Mutating a nanobody against a DUF2511 domain-containing protein

A tryptophan on a loop is the landmark of this site on a DUF2511 domain-containing protein from Enterobacterales. Further loop residues and parts of helices surround it. All structures and binding effects described here come from computation, and none has been measured in a laboratory.

Target sequence: MKKLILLALTLSFCGTALAKENSEAVFKRDFSDEWPLSFDRAVLTCVPGNGVFVINPMSEIKYPINGIAQGLAKSGRVKAGDLNSVWLDDPDYPGTKKSIGVLLDKGLELCD

Starting nanobody: EVQLVESGGGLVQAGGSLRLSCVASGINIDDNQLAWYRQPPGNERDWVATIGFGGIRYADSVKGRFTVSRDNAKNTLYLQMNSLEPEDTATYYCWDTFFRIWGQGTLVTVSS

Computed backbone of the complex, before any changes:
Amino acid sequence: MKKLILLALTLSFCGTALAKENSEAVFKRDFSDEWPLSFDRAVLTCVPGNGVFVINPMSEIKYPINGIAQGLAKSGRVKAGDLNSVWLDDPDYPGTKKSIGVLLDKGLELCD
Amino acid sequence: EVQLVESGGGLVQAGGSLRLSCVASGINIDDNQLAWYRQPPGNERDWVATIGFGGIRYADSVKGRFTVSRDNAKNTLYLQMNSLEPEDTATYYCWDTFFRIWGQGTLVTVSS
């Protein structure tokens, strides 16, 4: 009974763990010169509707990195920071920011 | 494959207006940072304007005269150029930050 309950809770956690996770940690050290953020680690998350956010784990501030997430932030449905404040300039292309596409691609893999 | 195709260039008198288009395929412009650059005859490419999640930015030389916008339904980026000067003569390029792809360019000639 107790072990069966533990197995059911473990299966519930394993079912939750086997369910597609909507968040993943990423680190600057795994992205040579292509890391686009001013902080050196982040949590990627995908919310329902395929909105992708990157989270600074130190501040817990969420930043939208696609159009759906931007819409959620603008509507006030998700409290979010200004991505430009943490998005690094591209020294090779003045006036533009470094590509955030590698983080977006990884974040989209977390979506259902 | 990702492609950017510029159009709308031509010959125009000083003080005139033109609207450039950049049609994207293989990407969603709403999920991207896109830019306009221009290359005057015999010179290097100069940054003109950028549109992305962080908003819209313009080079000082075009502020108040040029307006960038996008139509997500047509997957198209626009550059509205008003009060054109001979110094605006250039080949105008659309640039995709995520895939680092240039379009083939559209020539704008401003005559005095």

Initially, binder Gln33 (CDR1) and Phe53 (CDR2) rest against that tryptophan, target Trp87. The binder's framework covers target Tyr93 to Thr96, and CDR3 reaches target Ser99 to Gly101. Each mutant is built from, and compared with, the best design so far.

1. Binder Phe53 contacts target Ile65, Asn66, Leu83 and Trp87, while Trp95 in CDR3 lies against target Tyr93. What do Phe53Thr and Trp95Phe do? Result: Predicted affinity is essentially unchanged, and neither is kept. Thr53 retains only target Ile65 and Asn66, while Phe95 still meets target Tyr93. The contacts do not explain why the lost packing costs so little.

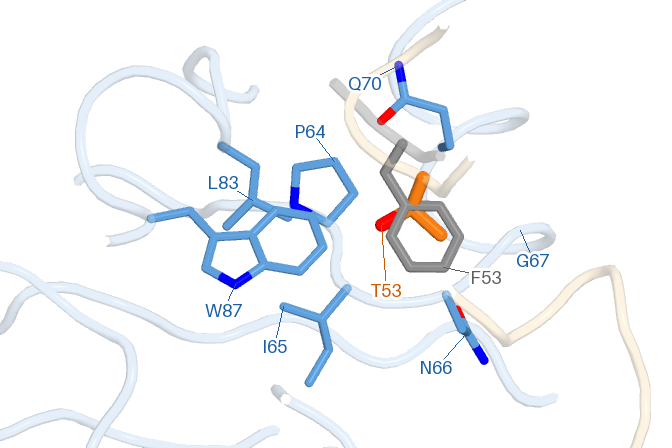
Phe53Thr, with the old side chain gray, the new one orange, and target residues, including Ile65, Asn66 and Trp87, blue. Throughout, dashed lines are the polar contacts of just the one model drawn; only those that persist from model to model count as bonds in the text.

2. The backbone of binder Gly54 (CDR2) hydrogen-bonds to target Asn84, and binder Arg100 (CDR3) grazes target Asp90. How do Gly54Leu and Arg100Lys fare? Result: Computed binding goes up, and both are kept. Leu54 trades the hydrogen bond for packing against target Gln70, Leu83 and Trp87, while Lys100 just reaches target Glu34. Burying nonpolar surface probably helps, though neither mutation is tested alone.

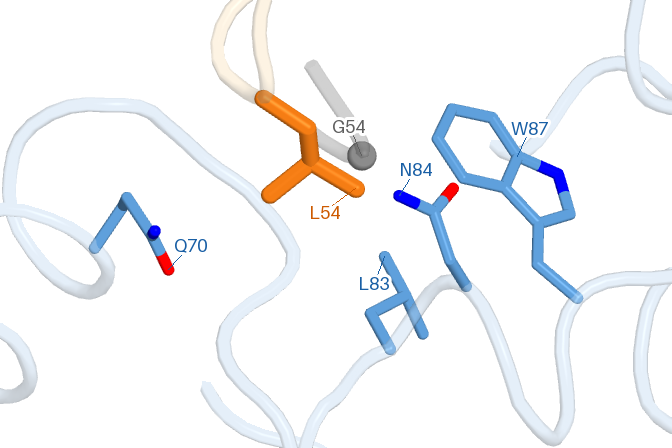
Gly54Leu with target Gln70, Leu83, Asn84 and Trp87.

3. Binder Ala35 (CDR1) brushes target Thr96, and binder Phe98 (CDR3) covers target Ile100 and Gly101. What follows from Ala35Asn and Phe98Leu? Result: Predicted affinity decreases sharply, and the pair is dropped. No reliable bound arrangement emerges, so contacts offer no explanation. Position 35 usually has little room in this fold, and asparagine may crowd it.

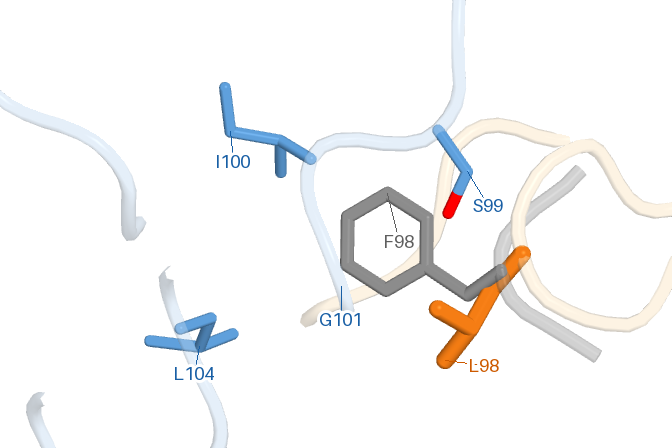
Phe98Leu beside target Ser99, Ile100, Gly101 and Leu104.

4. Starting from those same contacts, what about Ala35Pro with Phe98Asn? Result: The pair is computed to be unfavorable and is discarded. Pro35 still brushes target Thr96, while Asn98 hydrogen-bonds to target Ser99 and contacts Gly101 but not Ile100. Binder Gln33 and Tyr37 stop packing against target Thr96, perhaps because proline distorts its strand.

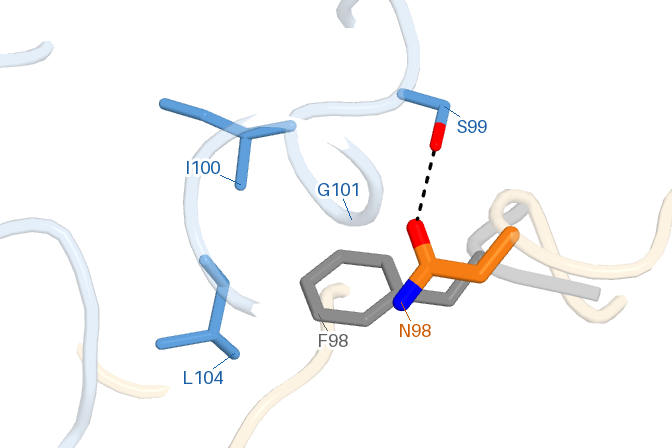
Phe98Asn beside target Ser99, Ile100, Gly101 and Leu104.

5. Binder Leu54 sits against target Gln70, Leu83 and Trp87, and binder Trp95 against target Tyr93. What is the effect of Leu54Val and Trp95Glu? Result: The predicted effect is strongly negative, so neither stays. The complex cannot be modelled with confidence. Valine may have too short a reach, or glutamate may be a poor partner for the tyrosine ring.

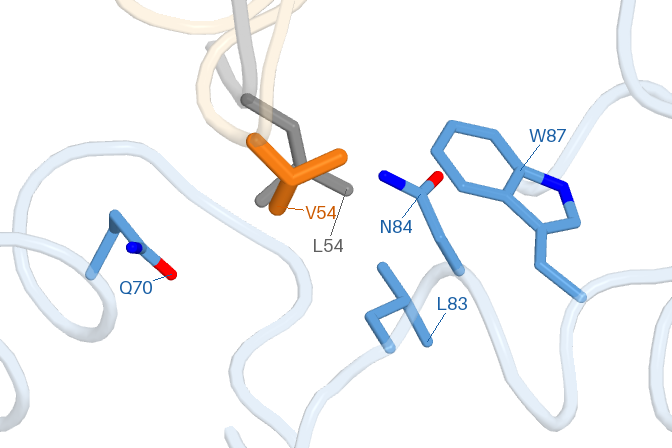
Leu54Val with target Gln70, Leu83, Asn84 and Trp87.

6. Binder Thr97 (CDR3) leans on target Thr96 and makes a backbone hydrogen bond to target Ser99. What does Thr97Ser do? Result: It is predicted to strengthen binding and is carried forward. Ser97 only skims target Ser99, but binder Trp95 gains contact with target Thr96. Removing a methyl group may let the neighboring tryptophan settle against the target loop.

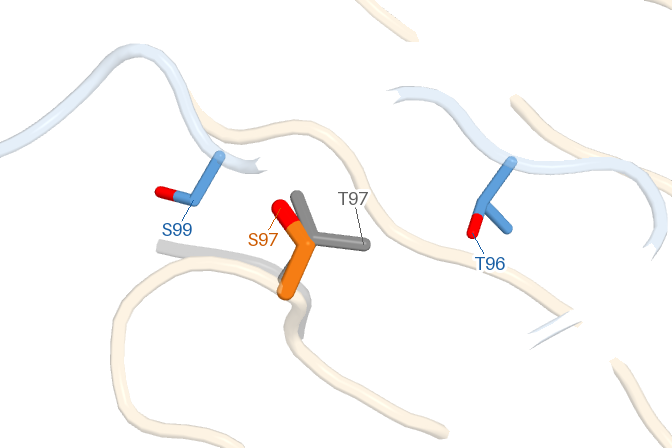
Thr97Ser near target Thr96 and Ser99.

7. Binder Ala35 grazes target Thr96, and binder Phe53 now occupies a pocket formed by target Pro64 to Gly67, Gln70, Leu83 and Trp87. How do Ala35Asn and Phe53Trp fare? Result: Computed binding goes down steeply, and both are rejected. No dependable complex is obtained. Tryptophan may overfill the pocket, but Ala35Asn, shared with mutant 3, could equally be responsible.

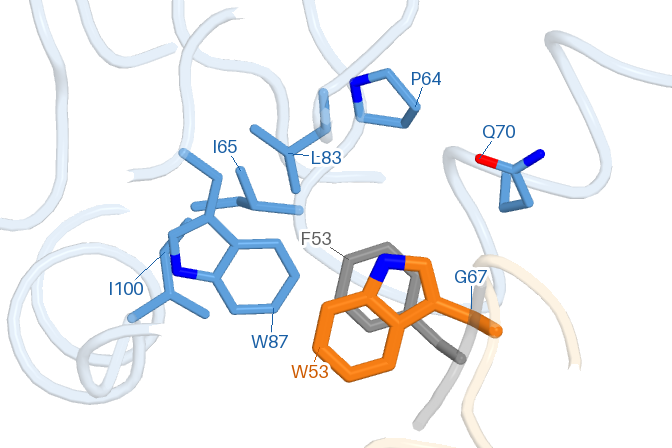
Phe53Trp among target residues including Ile65, Gln70, Leu83 and Trp87.

8. Binder Asp31 (CDR1) contacts target Asn66 and hydrogen-bonds to the backbone of target Gly67, beside the pocket holding binder Phe53. What happens with Asp31Met and Phe53Pro? Result: They are predicted to weaken binding greatly and are dropped. The binder's placement is uncertain. Plausibly, methionine cannot replace the hydrogen bond, and proline constrains CDR2 while filling less of the pocket.

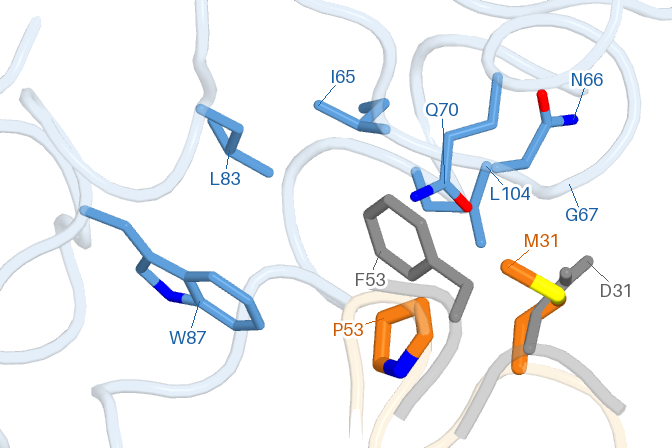
Phe53Pro and Asp31Met with target residues including Asn66, Gly67 and Trp87.

9. Binder Asp31 bonds to the backbone of target Gly67, while binder Thr50 (CDR2) bonds to that of target Gly95 and touches Thr96. What do Asp31Asn and Thr50Asn do? Result: Predicted affinity decreases greatly, and neither is kept. Asn31 leaves target Asn66 and Gly67 for Leu104; Asn50 keeps its hydrogen bond but loses target Thr96. Aspartate's charge may suit the backbone amide at the start of a target helix.

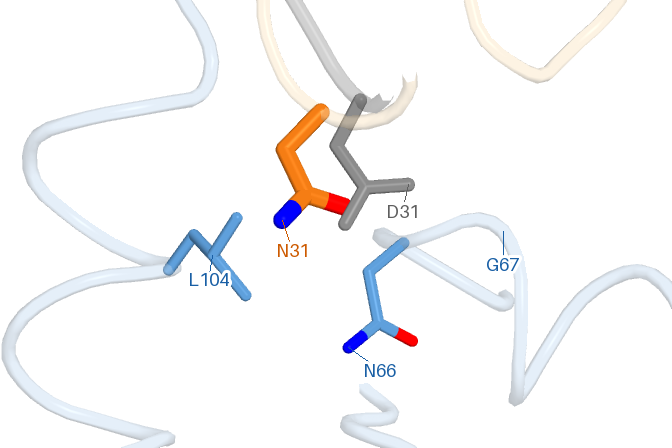
Asp31Asn near target Asn66, Gly67 and Leu104.

10. In CDR3, binder Ser97 skims target Ser99, and binder Phe99 has no lasting target contact. What comes of Ser97Thr and Phe99Thr? Result: The mutant is computed to be highly unfavorable and is set aside. Thr97 again meets target Thr96, while binder Tyr37 loses a hydrogen bond to the backbone of target Tyr93. Reversing mutant 6 probably contributes, and the phenylalanine may help shape CDR3.

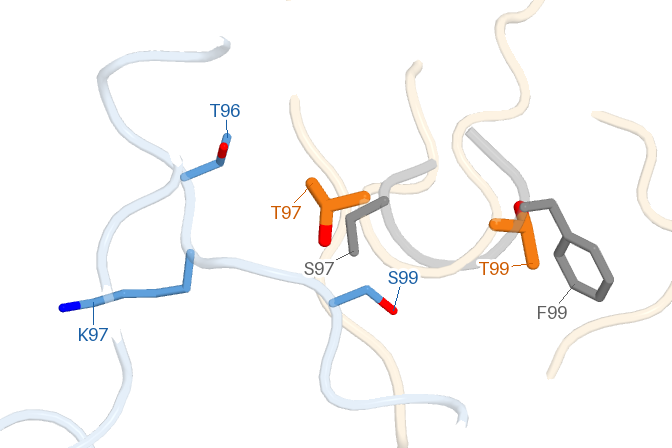
Ser97Thr and Phe99Thr with target Thr96, Lys97 and Ser99.

11. Binder Arg57 (CDR2) hydrogen-bonds to the backbone of target Gly95, and binder Phe98 now rests on target Gly101 and Val102. How do Arg57Thr and Phe98Lys fare? Result: Predicted affinity increases, making this the best design so far. Thr57 hardly reaches target Gly95, but Lys98 keeps target Gly101 and forms a salt bridge with target Asp105. That charge pairing is a likely benefit, although the two mutations are not separated.

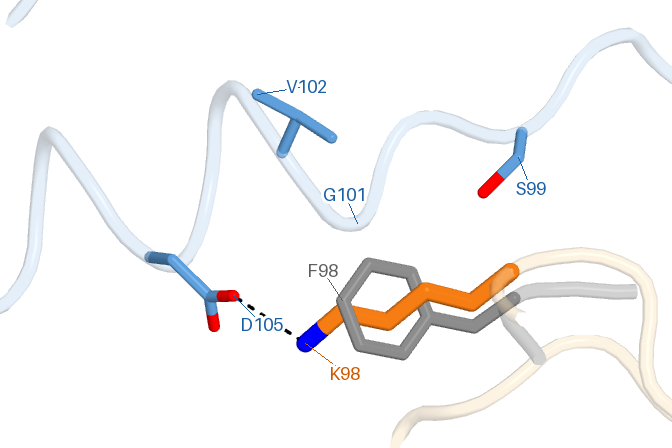
Phe98Lys with target Ser99, Gly101, Val102 and Asp105.

12. Binder Ser97 lightly contacts target Ser99, while binder Lys98 engages target Gly101 and Asp105. What do Ser97Thr and Lys98Ser do? Result: Computed binding goes down, and both are discarded. The new residues make only glancing contacts. Serine is short and uncharged, so the lost salt bridge may add to the cost of restoring threonine.

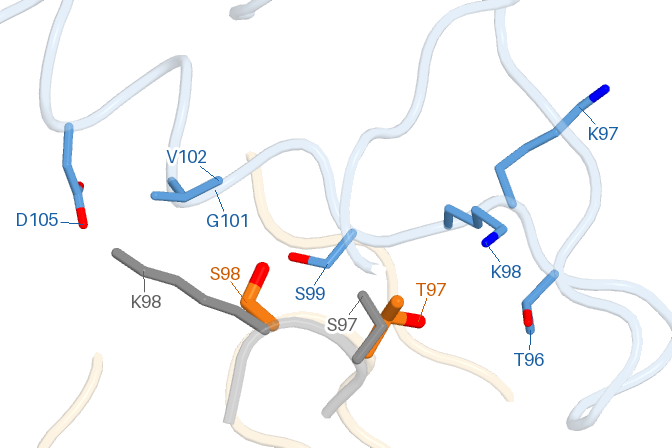
Lys98Ser and Ser97Thr with target residues including Thr96, Ser99, Gly101 and Asp105.

13. Binder Leu54 covers target Gln70, Leu83 and Trp87, and binder Ser97 brushes target Ser99. What about Leu54Asp with Ser97Asn? Result: The predicted effect is negative, so neither stays. Asp54 hydrogen-bonds to target Asn84, and Asn97 to the backbone of target Lys97. These bonds apparently cannot offset losing leucine's packing and a salt bridge between binder Lys100 and target Glu34.

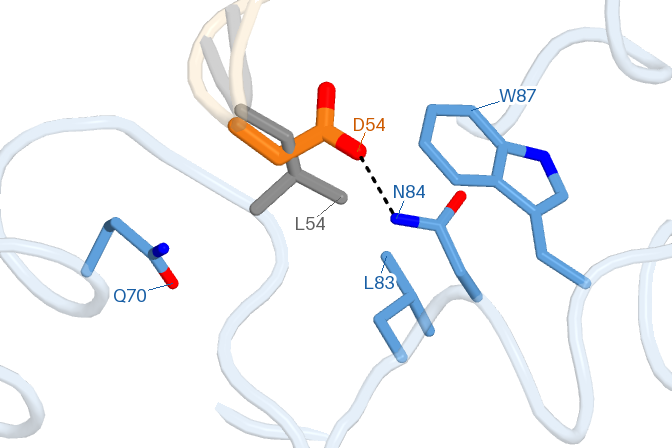
Leu54Asp with target Gln70, Leu83, Asn84 and Trp87.

14. Binder Phe53 fills its pocket, sharing target Gln70, Leu83 and Trp87 with binder Leu54. What follows from Phe53Tyr and Leu54Ile? Result: They are predicted to weaken binding and are dropped. Tyr53 hydrogen-bonds to the backbone of target Pro64 and Ile65 but leaves Leu83 and Trp87, while Ile54 loses target Gln70. Accommodating the hydroxyl may pull the ring off the nonpolar wall.

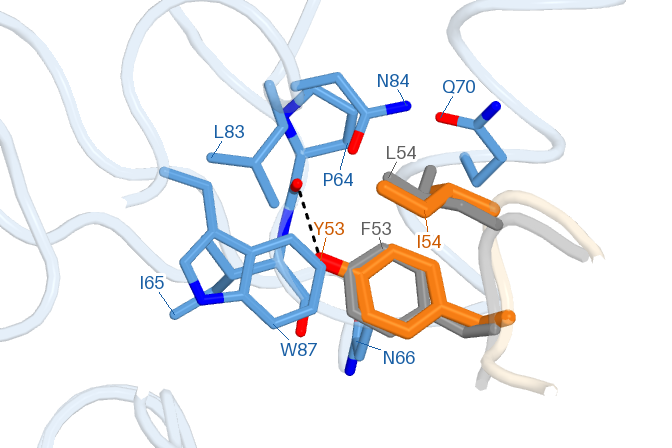
Phe53Tyr and Leu54Ile among target residues including Pro64, Ile65, Leu83 and Trp87.

15. With binder Phe53 spanning the pocket from target Pro64 to Trp87, what does Phe53Thr do alone? Result: Predicted affinity decreases, so phenylalanine stays. Thr53 gains hydrogen bonds with target Ile65 and Gln70 but loses Pro64, Gly67 and Leu83. Binder Leu54 also slips off target Gln70. The ring may matter more beside this leucine, which mutant 1 lacks.

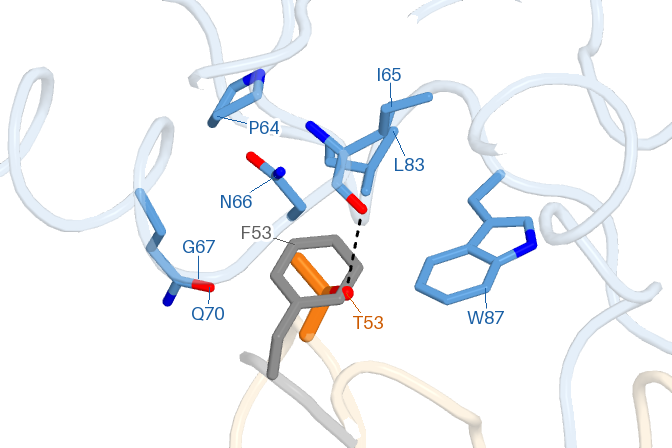
Phe53Thr among target residues including Ile65, Asn66, Gln70 and Trp87.

16. Binder Leu54 lies against target Gln70, Leu83 and Trp87, and binder Thr57 grazes target Gly95. How do Leu54Asn and Thr57Glu fare? Result: The pair is computed to be unfavorable and is rejected. Asn54 hydrogen-bonds to target Asn84, Glu57 finds no stable partner, and binder Lys100 loses its bridge to target Glu34. As in mutant 13, a polar bond seems a poor exchange for nonpolar packing.

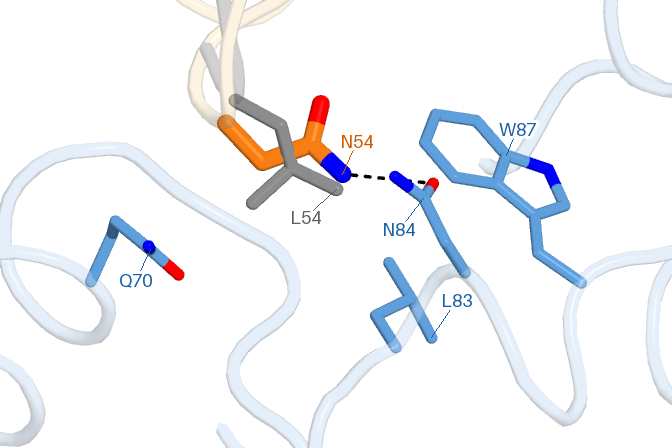
Leu54Asn with target Gln70, Leu83, Asn84 and Trp87.

17. Binder Gly52 (CDR2) makes no consistent target contact, while binder Phe53 fills the pocket beside target Trp87. What do Gly52Asn and Phe53His do? Result: The predicted effect is positive, and both are kept. Asn52 rests on target Trp87. His53 hydrogen-bonds to the backbone of target Pro64 and retains Ile65, Asn66 and Trp87, though not Gly67, Gln70 or Leu83. A compact polar ring may suit a pocket partly lined by backbone, but either mutation could supply the gain.

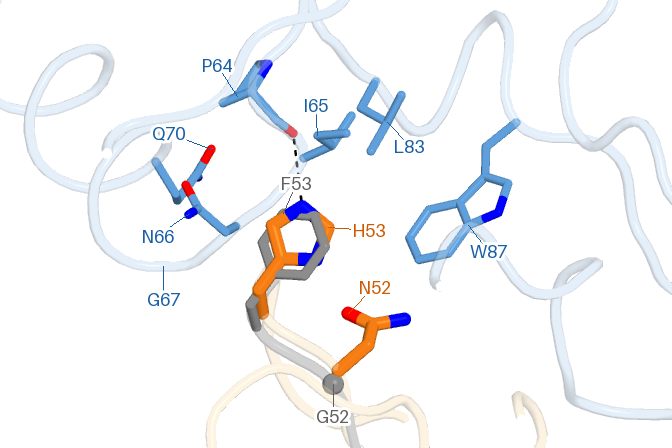
Phe53His and Gly52Asn among target residues including Pro64, Ile65, Asn66 and Trp87.

18. Binder Leu54 still contacts target Gln70, Leu83 and Trp87, and binder Thr57 skims target Gly95. What happens with Leu54Arg and Thr57Gln? Result: Computed binding goes down, and neither is adopted. Arg54 hydrogen-bonds to target Gln70, forms a salt bridge with target Asp82 and touches Asn84 and Trp87, but loses Leu83. Gln57 has no regular partner. The new bonds may not repay the cost of stripping water from arginine.

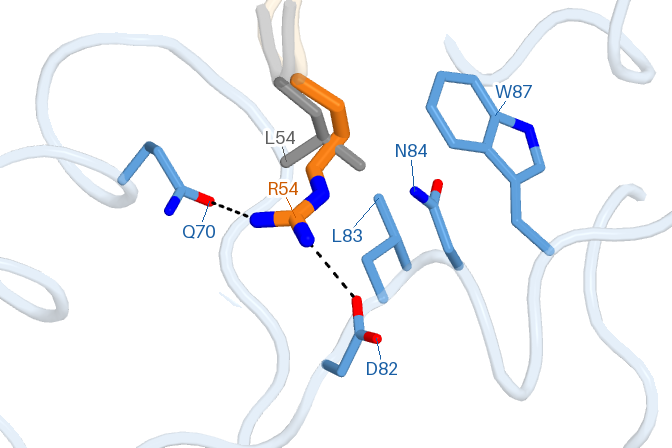
Leu54Arg with target Gln70, Asp82, Leu83, Asn84 and Trp87.

The best design overall is mutant 17, whose predicted binding is far stronger than the starting nanobody's and whose interface is modelled with confidence. It carries Gly52Asn, Phe53His, Gly54Leu, Arg57Thr, Thr97Ser, Phe98Lys and Arg100Lys.

Final sequence: EVQLVESGGGLVQAGGSLRLSCVASGINIDDNQLAWYRQPPGNERDWVATINHLGITYADSVKGRFTVSRDNAKNTLYLQMNSLEPEDTATYYCWDSKFKIWGQGTLVTVSS

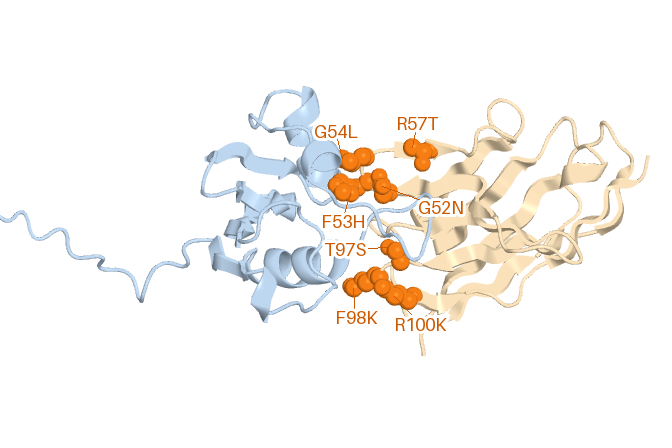
The final complex, with the target pale blue, the binder pale orange and side chains that differ from the start as orange spheres.

The predictions favor a binder that surrounds target Trp87 with CDR2: asparagine at 52, a compact hydrogen-bonding ring at 53, and leucine at 54, reaching target Leu83. In CDR3 they favor a small serine at 97, the only gain traced to a single mutation, and lysines at 98 and 100 facing target Asp105 and Glu34. Polar binder residues Asp31, Gln33, Tyr37 and Thr50 hydrogen-bond to the target's backbone, while binder Trp47, Trp95 and Trp102 lay aromatic surfaces against target Tyr93 to Thr96.

Although most of the evidence comes from paired mutations, the predictions argue against polar, charged or beta-branched residues at binder position 54, and against proline, threonine or rings larger than phenylalanine at 53. They also discourage glutamate at 95 and replacing binder Asp31, Ala35 or Phe99. At this site, a new hydrogen bond seldom improves computed binding when it comes at the expense of packing around target Trp87.